Target, a CARD domain-containing protein from Percomorphaceae: MLSFVRTQFISRVSEPVLRKLLDKLLERGVITDDEMDLAGTASRADKARAVIDTVRRKGSEASSALISALCEEDRCLSTELNLTPQRT

Starting antibody Fv (chains H: and L:, each numbered sequentially; target residues carry no prefix): VH: EVQLVESGGGLVQPGGSLRLSCAASGYTITSYNMNWVRQAPGKGLEWVGMILRYRGTTRYNQKFKDRFTISVDKSKNTLYLQMNSLRAEDTAVYYCARLRNGFMNIGLDYWGQGTLVTVSS VL: DIQMTQSPSSLSASVGDRVTITCRASKTINKFLAWYQQKPGKAPKLLIYSASTLQSGVPSRFSGSGSGTDFTLTISSLQPEDFATYYCQQAFDSPYTFGQGTKVEIK

This is the structural model for those sequences.
Amino acid sequence: MLSFVRTQFISRVSEPVLRKLLDKLLERGVITDDEMDLAGTASRADKARAVIDTVRRKGSEASSALISALCEEDRCLSTELNLTPQRT
Amino acid sequence: EVQLVESGGGLVQPGGSLRLSCAASGYTITSYNMNWVRQAPGKGLEWVGMILRYRGTTRYNQKFKDRFTISVDKSKNTLYLQMNSLRAEDTAVYYCARLRNGFMNIGLDYWGQGTLVTVSS
Amino acid sequence: DIQMTQSPSSLSASVGDRVTITCRASKTINKFLAWYQQKPGKAPKLLIYSASTLQSGVPSRFSGSGSGTDFTLTISSLQPEDFATYYCQQAFDSPYTFGQGTKVEIK
């Protein structure tokens, strides 16, 4: 699912939303402290790549966590990307 | 053996201040996200806030923002809750609790015995 | 804030009964849910984390299920030591709210 929207996510997600996504991912244990530090020094586009690629590498539960966070923090973008929180 | 021991509770007048302590043993307190949770007499559990292992960042239940402050002293392996401008509704048992580490492993796995704060004239 | 609603608020049961407690979130929380047991005068004890994973040392008669908004704690065969109050807690978004609790009493 996230592989389909990768390019659009990277090009469209804002810096403030990315910072909130990183905070949520860290607090939920999806990313490590080191991953947070690496992303924190990156440009907006590189930060977006770090977020989506790290989450995709970690599997479907991590991907669902990112989708849920995006739906919360940028409803407009999540709707335009056809992303909905997973239910199971 | 992991242990958490709260102290510093007691009787305080409305508008007063109190600092609660939570002494940790068996682990390094800054290696885990540490939480404060309270329970009014005969009532349910209420999350107060936490301090993250990541750079000591704090998060608060908004109803306590600006009145309560969470901090850690690593040299004493101790978590603190500074409570100011106390009100009668702050009367509760206050627990410290440790959040599990690990990939998506959420849950408060160790709790202290609690310390009672009574706010009464 | 995400509201967590437990059902029922209390129940009476006999030793050996199967007990089911539900918890509903006001918005989807994926599997970011924990269950706690609390006996009078004691601190809560973690039973289940991440909706369905049993904490170390917790008897296998306890199980959790659910994802999204609807979650269930099940005690397959109630024992005398299981008479307590049970709480769910979401760990999805701050503030990390608890349900109001379910008191399980001896019949």

All structures were computed, and every effect reported comes from a prediction of the interface rather than a measurement.

## Round 1

The mutations were L:Phe32→Tyr and L:Phe92→Tyr. L:Phe32 had packed against Arg28 and Ala65, while L:Phe92 lay against Arg28 and Ser68, its backbone hydrogen-bonded to Arg28. The pair tended to worsen predicted binding.

Both tyrosines made new hydrogen bonds, L:Tyr32 to the Arg28 backbone and L:Tyr92 to Arg28 and Glu72. However, packing on Ala65 and Ser68 went, as did the L:Lys27–Glu72 salt bridge and some heavy-chain packing. These losses may have outweighed the gains.

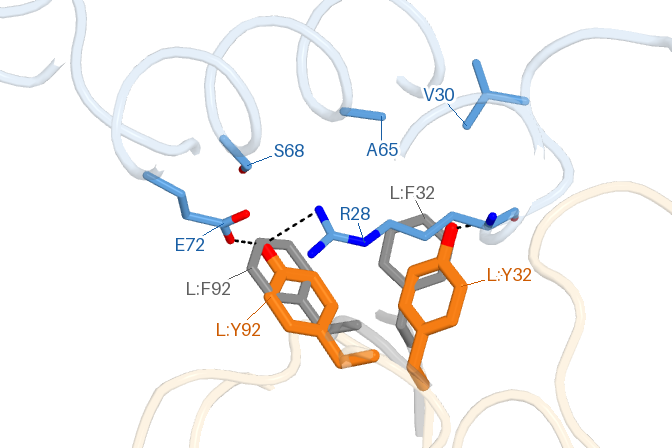
L:Phe92→Tyr and L:Phe32→Tyr near Arg28, Ala65 and Glu72, with old side chains gray, new ones orange and target residues blue. Each close-up shows one of several predicted models, with close polar atoms joined by dashes; a bond that most other predictions lack is treated as absent in the text.

## Round 2

H:Ile106→Leu was paired with L:Phe92→Tyr. The isoleucine had only grazed Arg28, and the phenylalanine rested on Arg28 and Ser68. This variant gained predicted affinity, and both mutations were carried forward.

H:Leu106 packed against Arg28, while L:Tyr92 kept the old contacts and added a hydrogen bond to Glu72. Closer packing around the arginine and a hydroxyl suited to the carboxylate could both have helped.

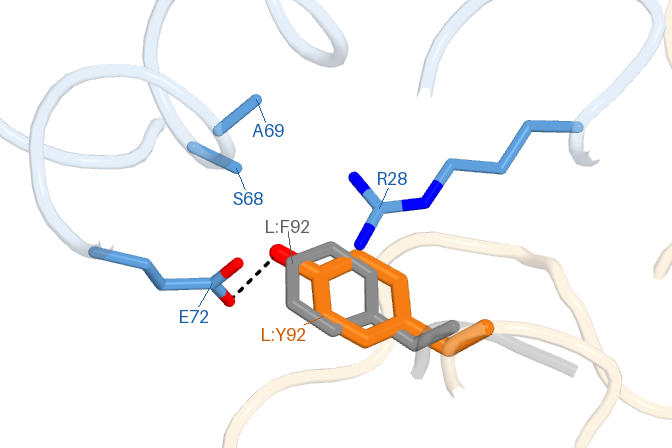
L:Phe92→Tyr with Arg28, Ser68, Ala69 and Glu72.

## Round 3

Next came H:Arg59→His and H:Met104→Thr. The arginine had formed a salt bridge with Glu27; the methionine had packed on Val30 and Glu61 and shared a backbone hydrogen bond with Gly29. Relative to the best design so far, the pair seemed in the prediction to strongly disfavor complex formation.

The antibody docked differently, with H:His59 at Thr41 and H:Thr104 near Arg19, Lys20 and Asp23. Removing a charge pair and a long nonpolar side chain together probably undermined the original pose.

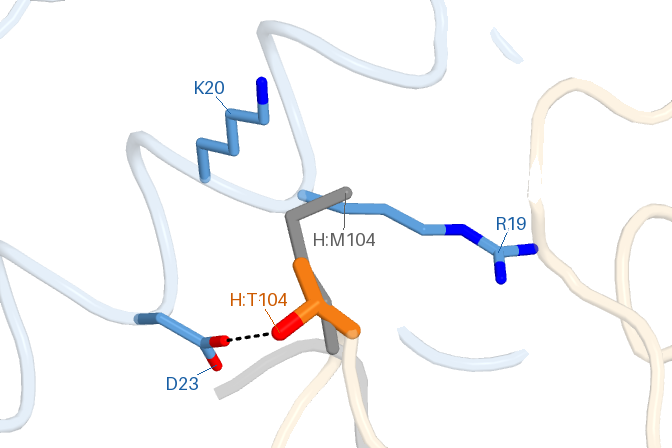
H:Met104→Thr with Arg19, Lys20 and Asp23, the old binder laid onto the new pose.

## Round 4

H:Arg53→Met and L:Tyr96→Phe replaced residues that had made a salt bridge to Asp33 and a hydrogen bond to Glu27, respectively. Together they sharply weakened predicted affinity.

No reliable pose emerged. Each mutation removed a polar group facing a target carboxylate, a plausible cause.

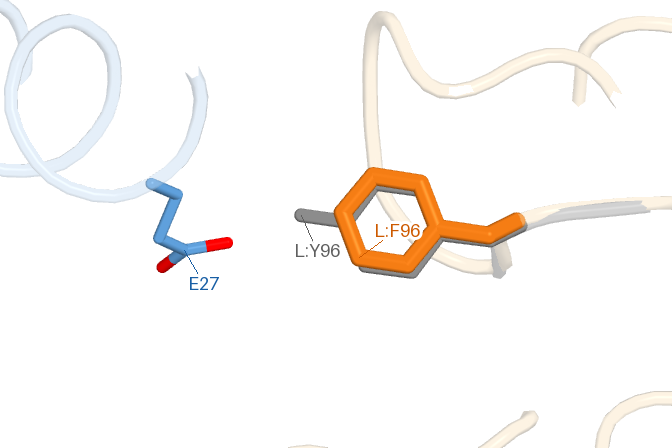
L:Tyr96→Phe with Glu27, the variant laid onto the earlier design's pose.

## Round 5

L:Phe32→Asp and L:Tyr92→Glu changed two rings that packed on Arg28, the tyrosine also touching Ser68 and Glu72. According to the prediction, this variant bound far worse than the best design so far.

The complex could not be modelled with confidence. Acids might seem natural partners for arginine, but they gave up the aromatic packing and probably brought negative charge too near Glu72.

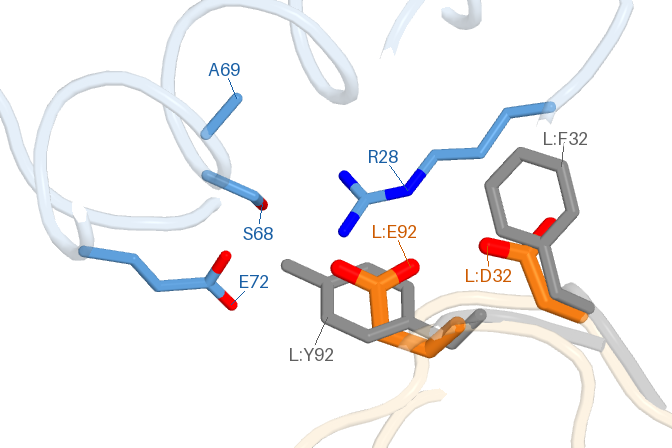
L:Tyr92→Glu and L:Phe32→Asp with Arg28, Ser68 and Glu72, the variant laid onto the earlier design's pose.

## Round 6

This round combined H:Leu52→Met and H:Phe103→Ser. The leucine had touched Glu27, and the phenylalanine had covered Val30, Lys58 and Ala62. The modelled interaction suffered.

H:Met52 reached Leu26 as well as Glu27, but H:Ser103 merely brushed Gly29. Uncovering the patch beneath the ring was the likelier cost.

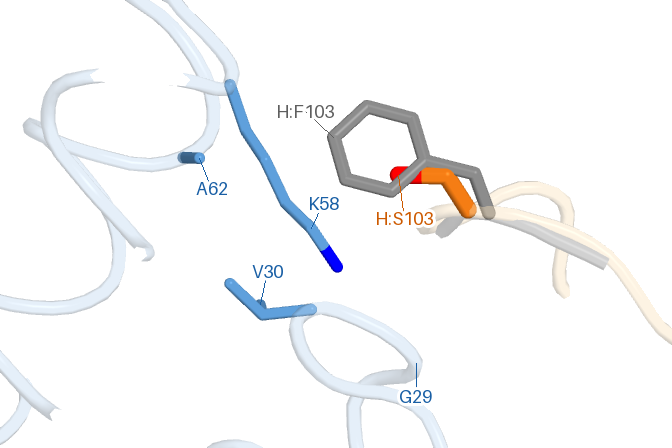
H:Phe103→Ser with Gly29, Val30, Lys58 and Ala62.

## Round 7

H:Arg59→Asn altered a salt-bridge partner of Glu27, and H:Gly102→Leu a residue lightly touching Gly29. The combination tended to make predicted binding much worse.

No convincing pose was found. Asparagine lacks arginine's charge and reach, and leucine may have crowded the loop around Gly29.

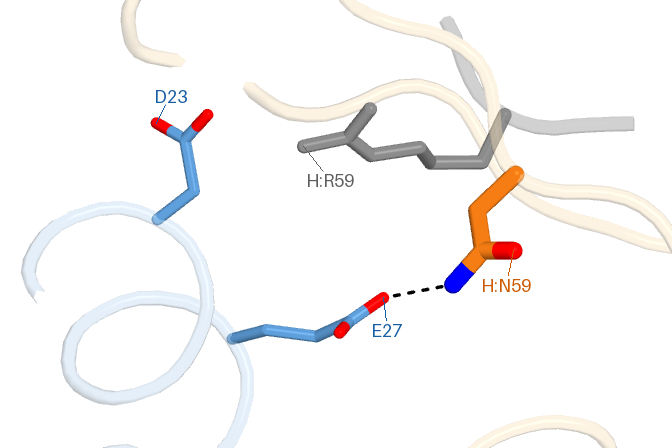
H:Arg59→Asn with Asp23 and Glu27.

## Round 8

H:Arg59→Asn returned, now with L:Phe32→Arg. The old residues had paired with Glu27 and packed on Arg28, respectively. The variant lost much of its predicted affinity.

H:Asn59 hydrogen-bonded to Glu27 and L:Arg32 paired with Glu61, but the pose shifted, breaking the H:Arg55–Asp37 and L:Lys27–Glu72 salt bridges. The new contacts apparently could not make up for those lost.

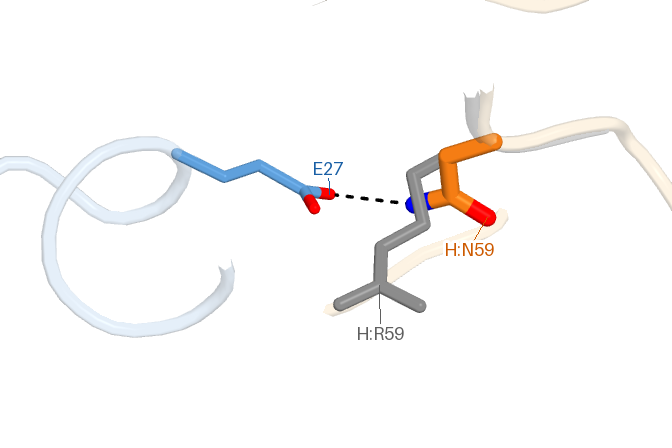
H:Arg59→Asn with Glu27, the old binder laid onto the new pose.

## Round 9

The mutations were H:Arg53→Lys and L:Asn30→Leu. The arginine had paired with Asp33, and the asparagine had hydrogen-bonded to Ser68. Against the best design so far, the pair seemed to favor the modelled complex, and both were kept.

H:Lys53 preserved the salt bridge, while L:Leu30 settled on Ser64 and Ala65. These small helix residues may suit a nonpolar cover better than an exposed hydrogen bond, though neither mutation was tested alone.

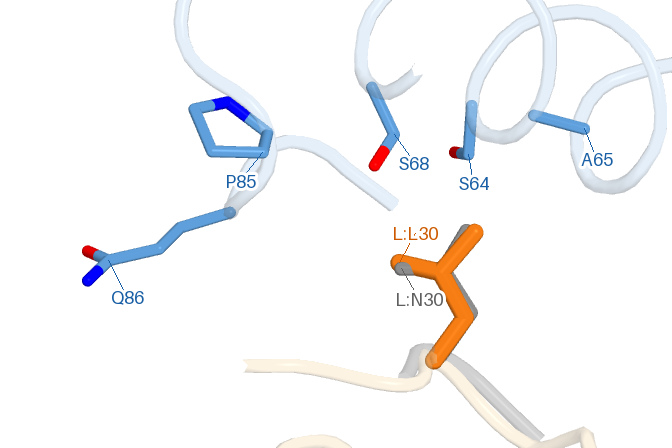
L:Asn30→Leu with Ser64, Ala65, Ser68 and Pro85.

## Round 10

H:Arg55→His and L:Lys31→Tyr replaced the salt-bridge partners of Asp37 and Glu61. Predicted affinity weakened greatly.

The variant had no dependable pose. Two mostly uncharged rings were presumably poor substitutes for cations facing acids.

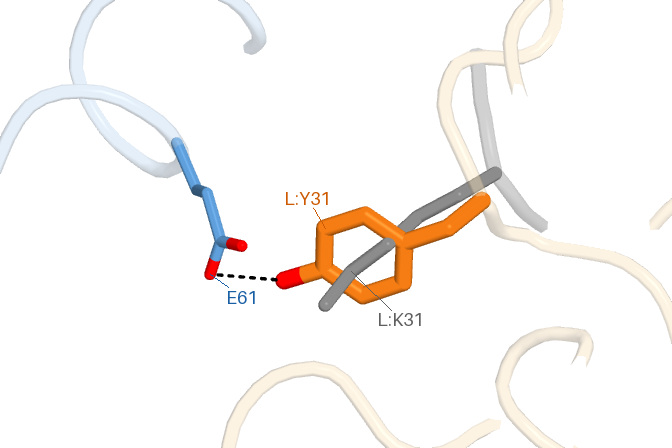
L:Lys31→Tyr with Glu61.

## Round 11

H:Phe103→Trp and H:Met104→Leu changed neighbors in CDR-H3. The phenylalanine had covered Val30, Lys58 and Ala62, and the methionine Val30, Glu61 and Ala62. The prediction had this variant binding far worse than the best design so far.

H:Trp103 retained the ring's contacts, whereas H:Leu104 kept only the backbone bond to Gly29. Branched leucine may not fit where flexible methionine did, although strain from the larger ring could not be excluded.

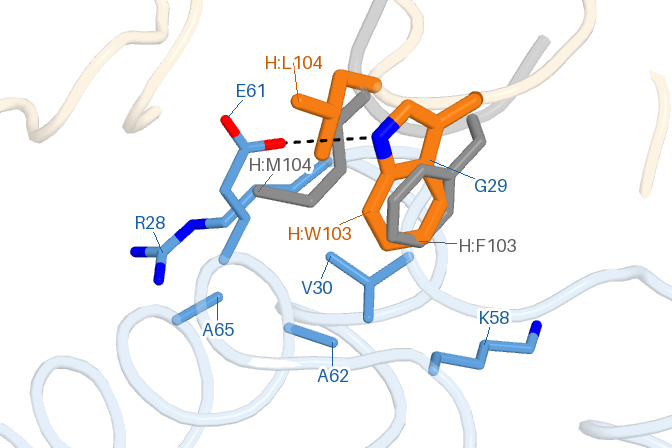
H:Phe103→Trp and H:Met104→Leu with Gly29, Val30, Lys58, Glu61 and Ala62.

## Round 12

L:Phe32→Tyr was combined with L:Ala91→Asn. The phenylalanine had packed on Arg28, and the alanine had no lasting target contact. The computed interaction was essentially unaffected, and the best design so far stood.

L:Tyr32 added a hydrogen bond to the Arg28 backbone, L:Asn91 stayed clear of the target, and L:Tyr96 lost its bond to Glu27. Gains and losses may have cancelled.

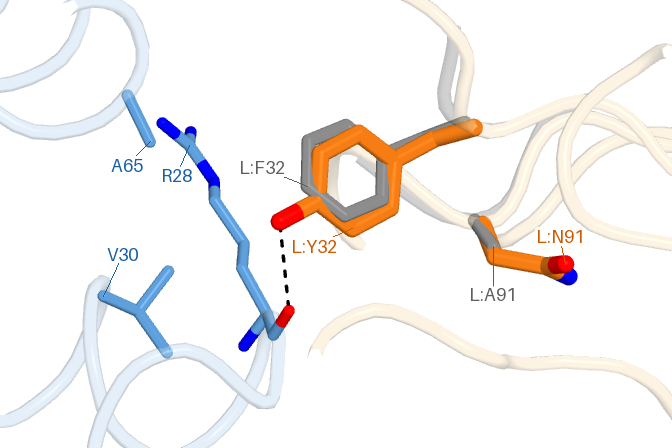
L:Phe32→Tyr and L:Ala91→Asn with Arg28, Val30 and Ala65.

## Round 13

In H:Gly102→His and H:Met104→Trp, the glycine had skimmed Gly29, while the methionine had bonded to that residue's backbone and packed on Val30, Glu61 and Ala62. The pair tended to worsen predicted binding severely.

No trustworthy pose resulted. Two bulky rings probably left too little room for the close backbone approach at Gly29.

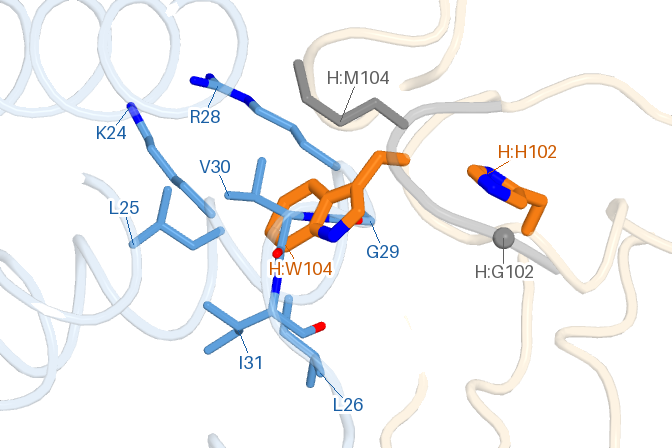
H:Met104→Trp and H:Gly102→His with Arg28, Gly29 and Val30, the variant laid onto the earlier design's pose.

## Round 14

H:Phe103→Gly accompanied L:Phe32→Tyr. The heavy-chain ring had covered Val30, Lys58 and Ala62, and the light-chain ring Arg28. The variant lost predicted affinity.

H:Gly103 only grazed Arg28 and Gly29. L:Tyr32 again bonded to the Arg28 backbone, and the L:Tyr96–Glu27 bond again disappeared. Since that tyrosine was tolerated in round 12, the missing ring at H:103 was the likelier cause.

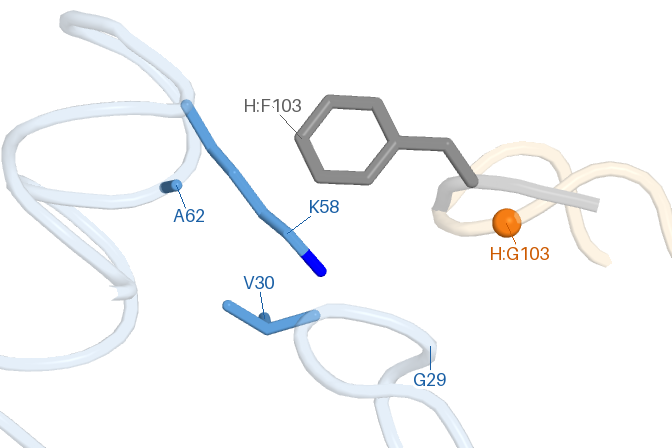
H:Phe103→Gly with Gly29, Val30, Lys58 and Ala62.

## Round 15

H:Tyr54→Lys came with the reversion L:Tyr92→Phe. H:Tyr54 had packed on Leu26, Asp33, Met36 and Asp37 and hydrogen-bonded to Asp37; L:Tyr92 had touched Arg28 and Ser68 and bonded to Glu72. Compared with the best design so far, the pair seemed to heavily disfavor the predicted complex.

H:Lys54 touched only Asp33, and L:Phe92 kept its packing but lost the Glu72 bond. Phenylalanine had served at L:92 in the starting design, so losing the broad H:Tyr54 contact probably mattered more.

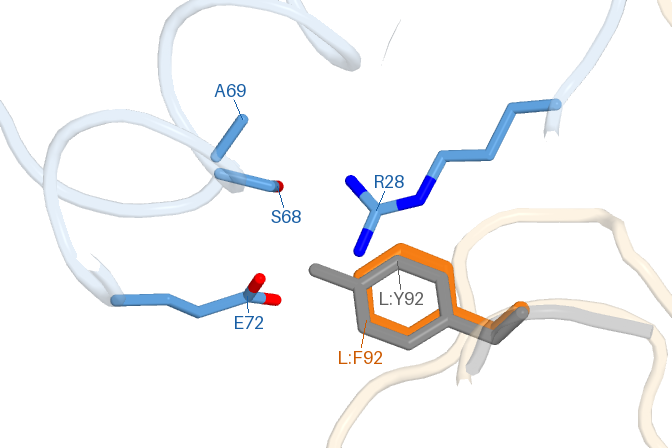
L:Tyr92→Phe with Arg28, Ser68, Ala69 and Glu72.

## Round 16

The mutations were H:Leu52→Tyr and L:Leu30→Ile. The first leucine had lain loosely beside Leu26 and Glu27, and the second had packed on Ser64 and Ala65. They markedly weakened predicted affinity.

H:Tyr52 packed on Leu26 and Glu27 and bonded to the Leu26 backbone, while L:Ile30 touched only Ala65. These contacts did not explain so large a drop.

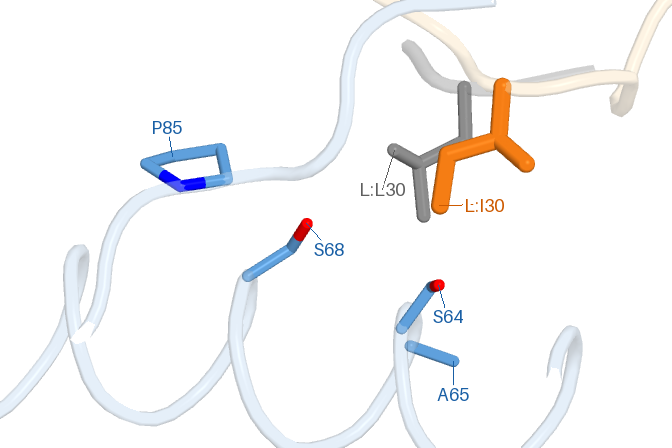
L:Leu30→Ile with Ser64, Ala65, Ser68 and Pro85.

## Round 17

H:Lys53→Val and L:Lys31→Ile replaced lysines paired with Asp33 and Glu61. By the prediction, this variant bound much worse than the best design so far.

Its placement on the target was uncertain. As in rounds 4 and 10, leaving carboxylates without their partners was the probable reason.

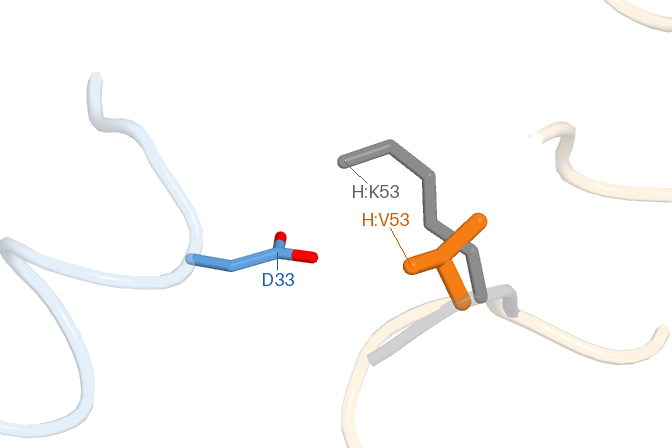
H:Lys53→Val with Asp33, the variant laid onto the earlier design's pose.

## Round 18

H:Leu106→Tyr and L:Tyr96→Trp changed a residue packed on Arg28 and one hydrogen-bonded to Glu27. The modelled interaction suffered badly.

H:Tyr106 hydrogen-bonded to the backbone of Glu27, Arg28 and Gly29, but L:Trp96 made no lasting target contact. Other variants had lost the L:Tyr96 bond at less cost, so crowding by two larger side chains may have contributed.

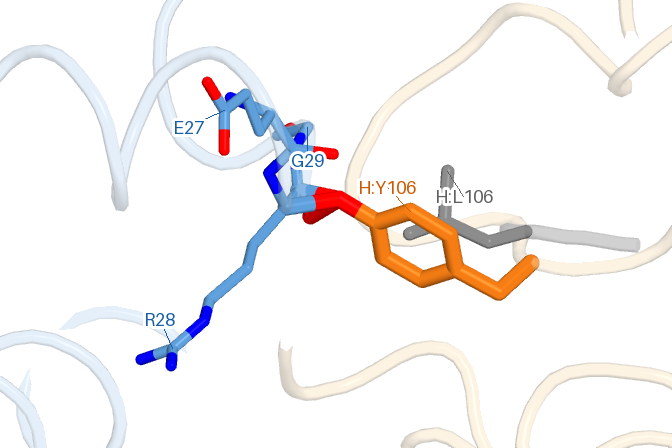
H:Leu106→Tyr with Glu27, Arg28 and Gly29.

## The best design

The best design overall came from round 9 and carried H:Arg53→Lys, H:Ile106→Leu, L:Asn30→Leu and L:Phe92→Tyr. It was predicted to bind better than the starting antibody, with a confidently modelled interface.

Final sequence: VH: EVQLVESGGGLVQPGGSLRLSCAASGYTITSYNMNWVRQAPGKGLEWVGMILKYRGTTRYNQKFKDRFTISVDKSKNTLYLQMNSLRAEDTAVYYCARLRNGFMNLGLDYWGQGTLVTVSS VL: DIQMTQSPSSLSASVGDRVTITCRASKTILKFLAWYQQKPGKAPKLLIYSASTLQSGVPSRFSGSGSGTDFTLTISSLQPEDFATYYCQQAYDSPYTFGQGTKVEIK

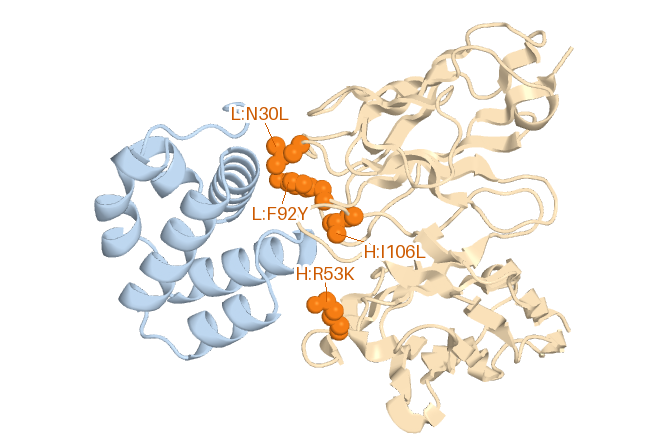
The whole final complex, with the target pale blue, the binder pale orange and side chains that differ from the start as orange spheres.

## What this target wants

Mutations came in pairs, so preferences at single positions remained inferences. The predictions favored cations facing the target's acids: lysine or arginine at H:53 for Asp33, H:Arg55 for Asp37, H:Arg59 for Glu27 and L:Lys31 for Glu61. L:Lys27 at Glu72 and the L:Tyr96 hydroxyl at Glu27 added further polar contacts.

They also favored well-fitted packing: H:Tyr54 over Leu26 and Met36, H:Phe103 and H:Met104 around Val30 and Ala62, and L:Leu30 on Ser64 and Ala65. Arg28 was best surrounded by H:Leu106 and rings at L:32 and L:92, with tyrosine at L:92 also reaching Glu72.

They disfavored variants that neutralized the cations at H:53, H:55, H:59 or L:31, put charges in place of the interface rings, shrank H:Phe103, replaced H:Met104 or added bulk at H:Gly102. Extra hydrogen bonds were no guarantee of better predicted binding, especially when existing packing or salt bridges were lost.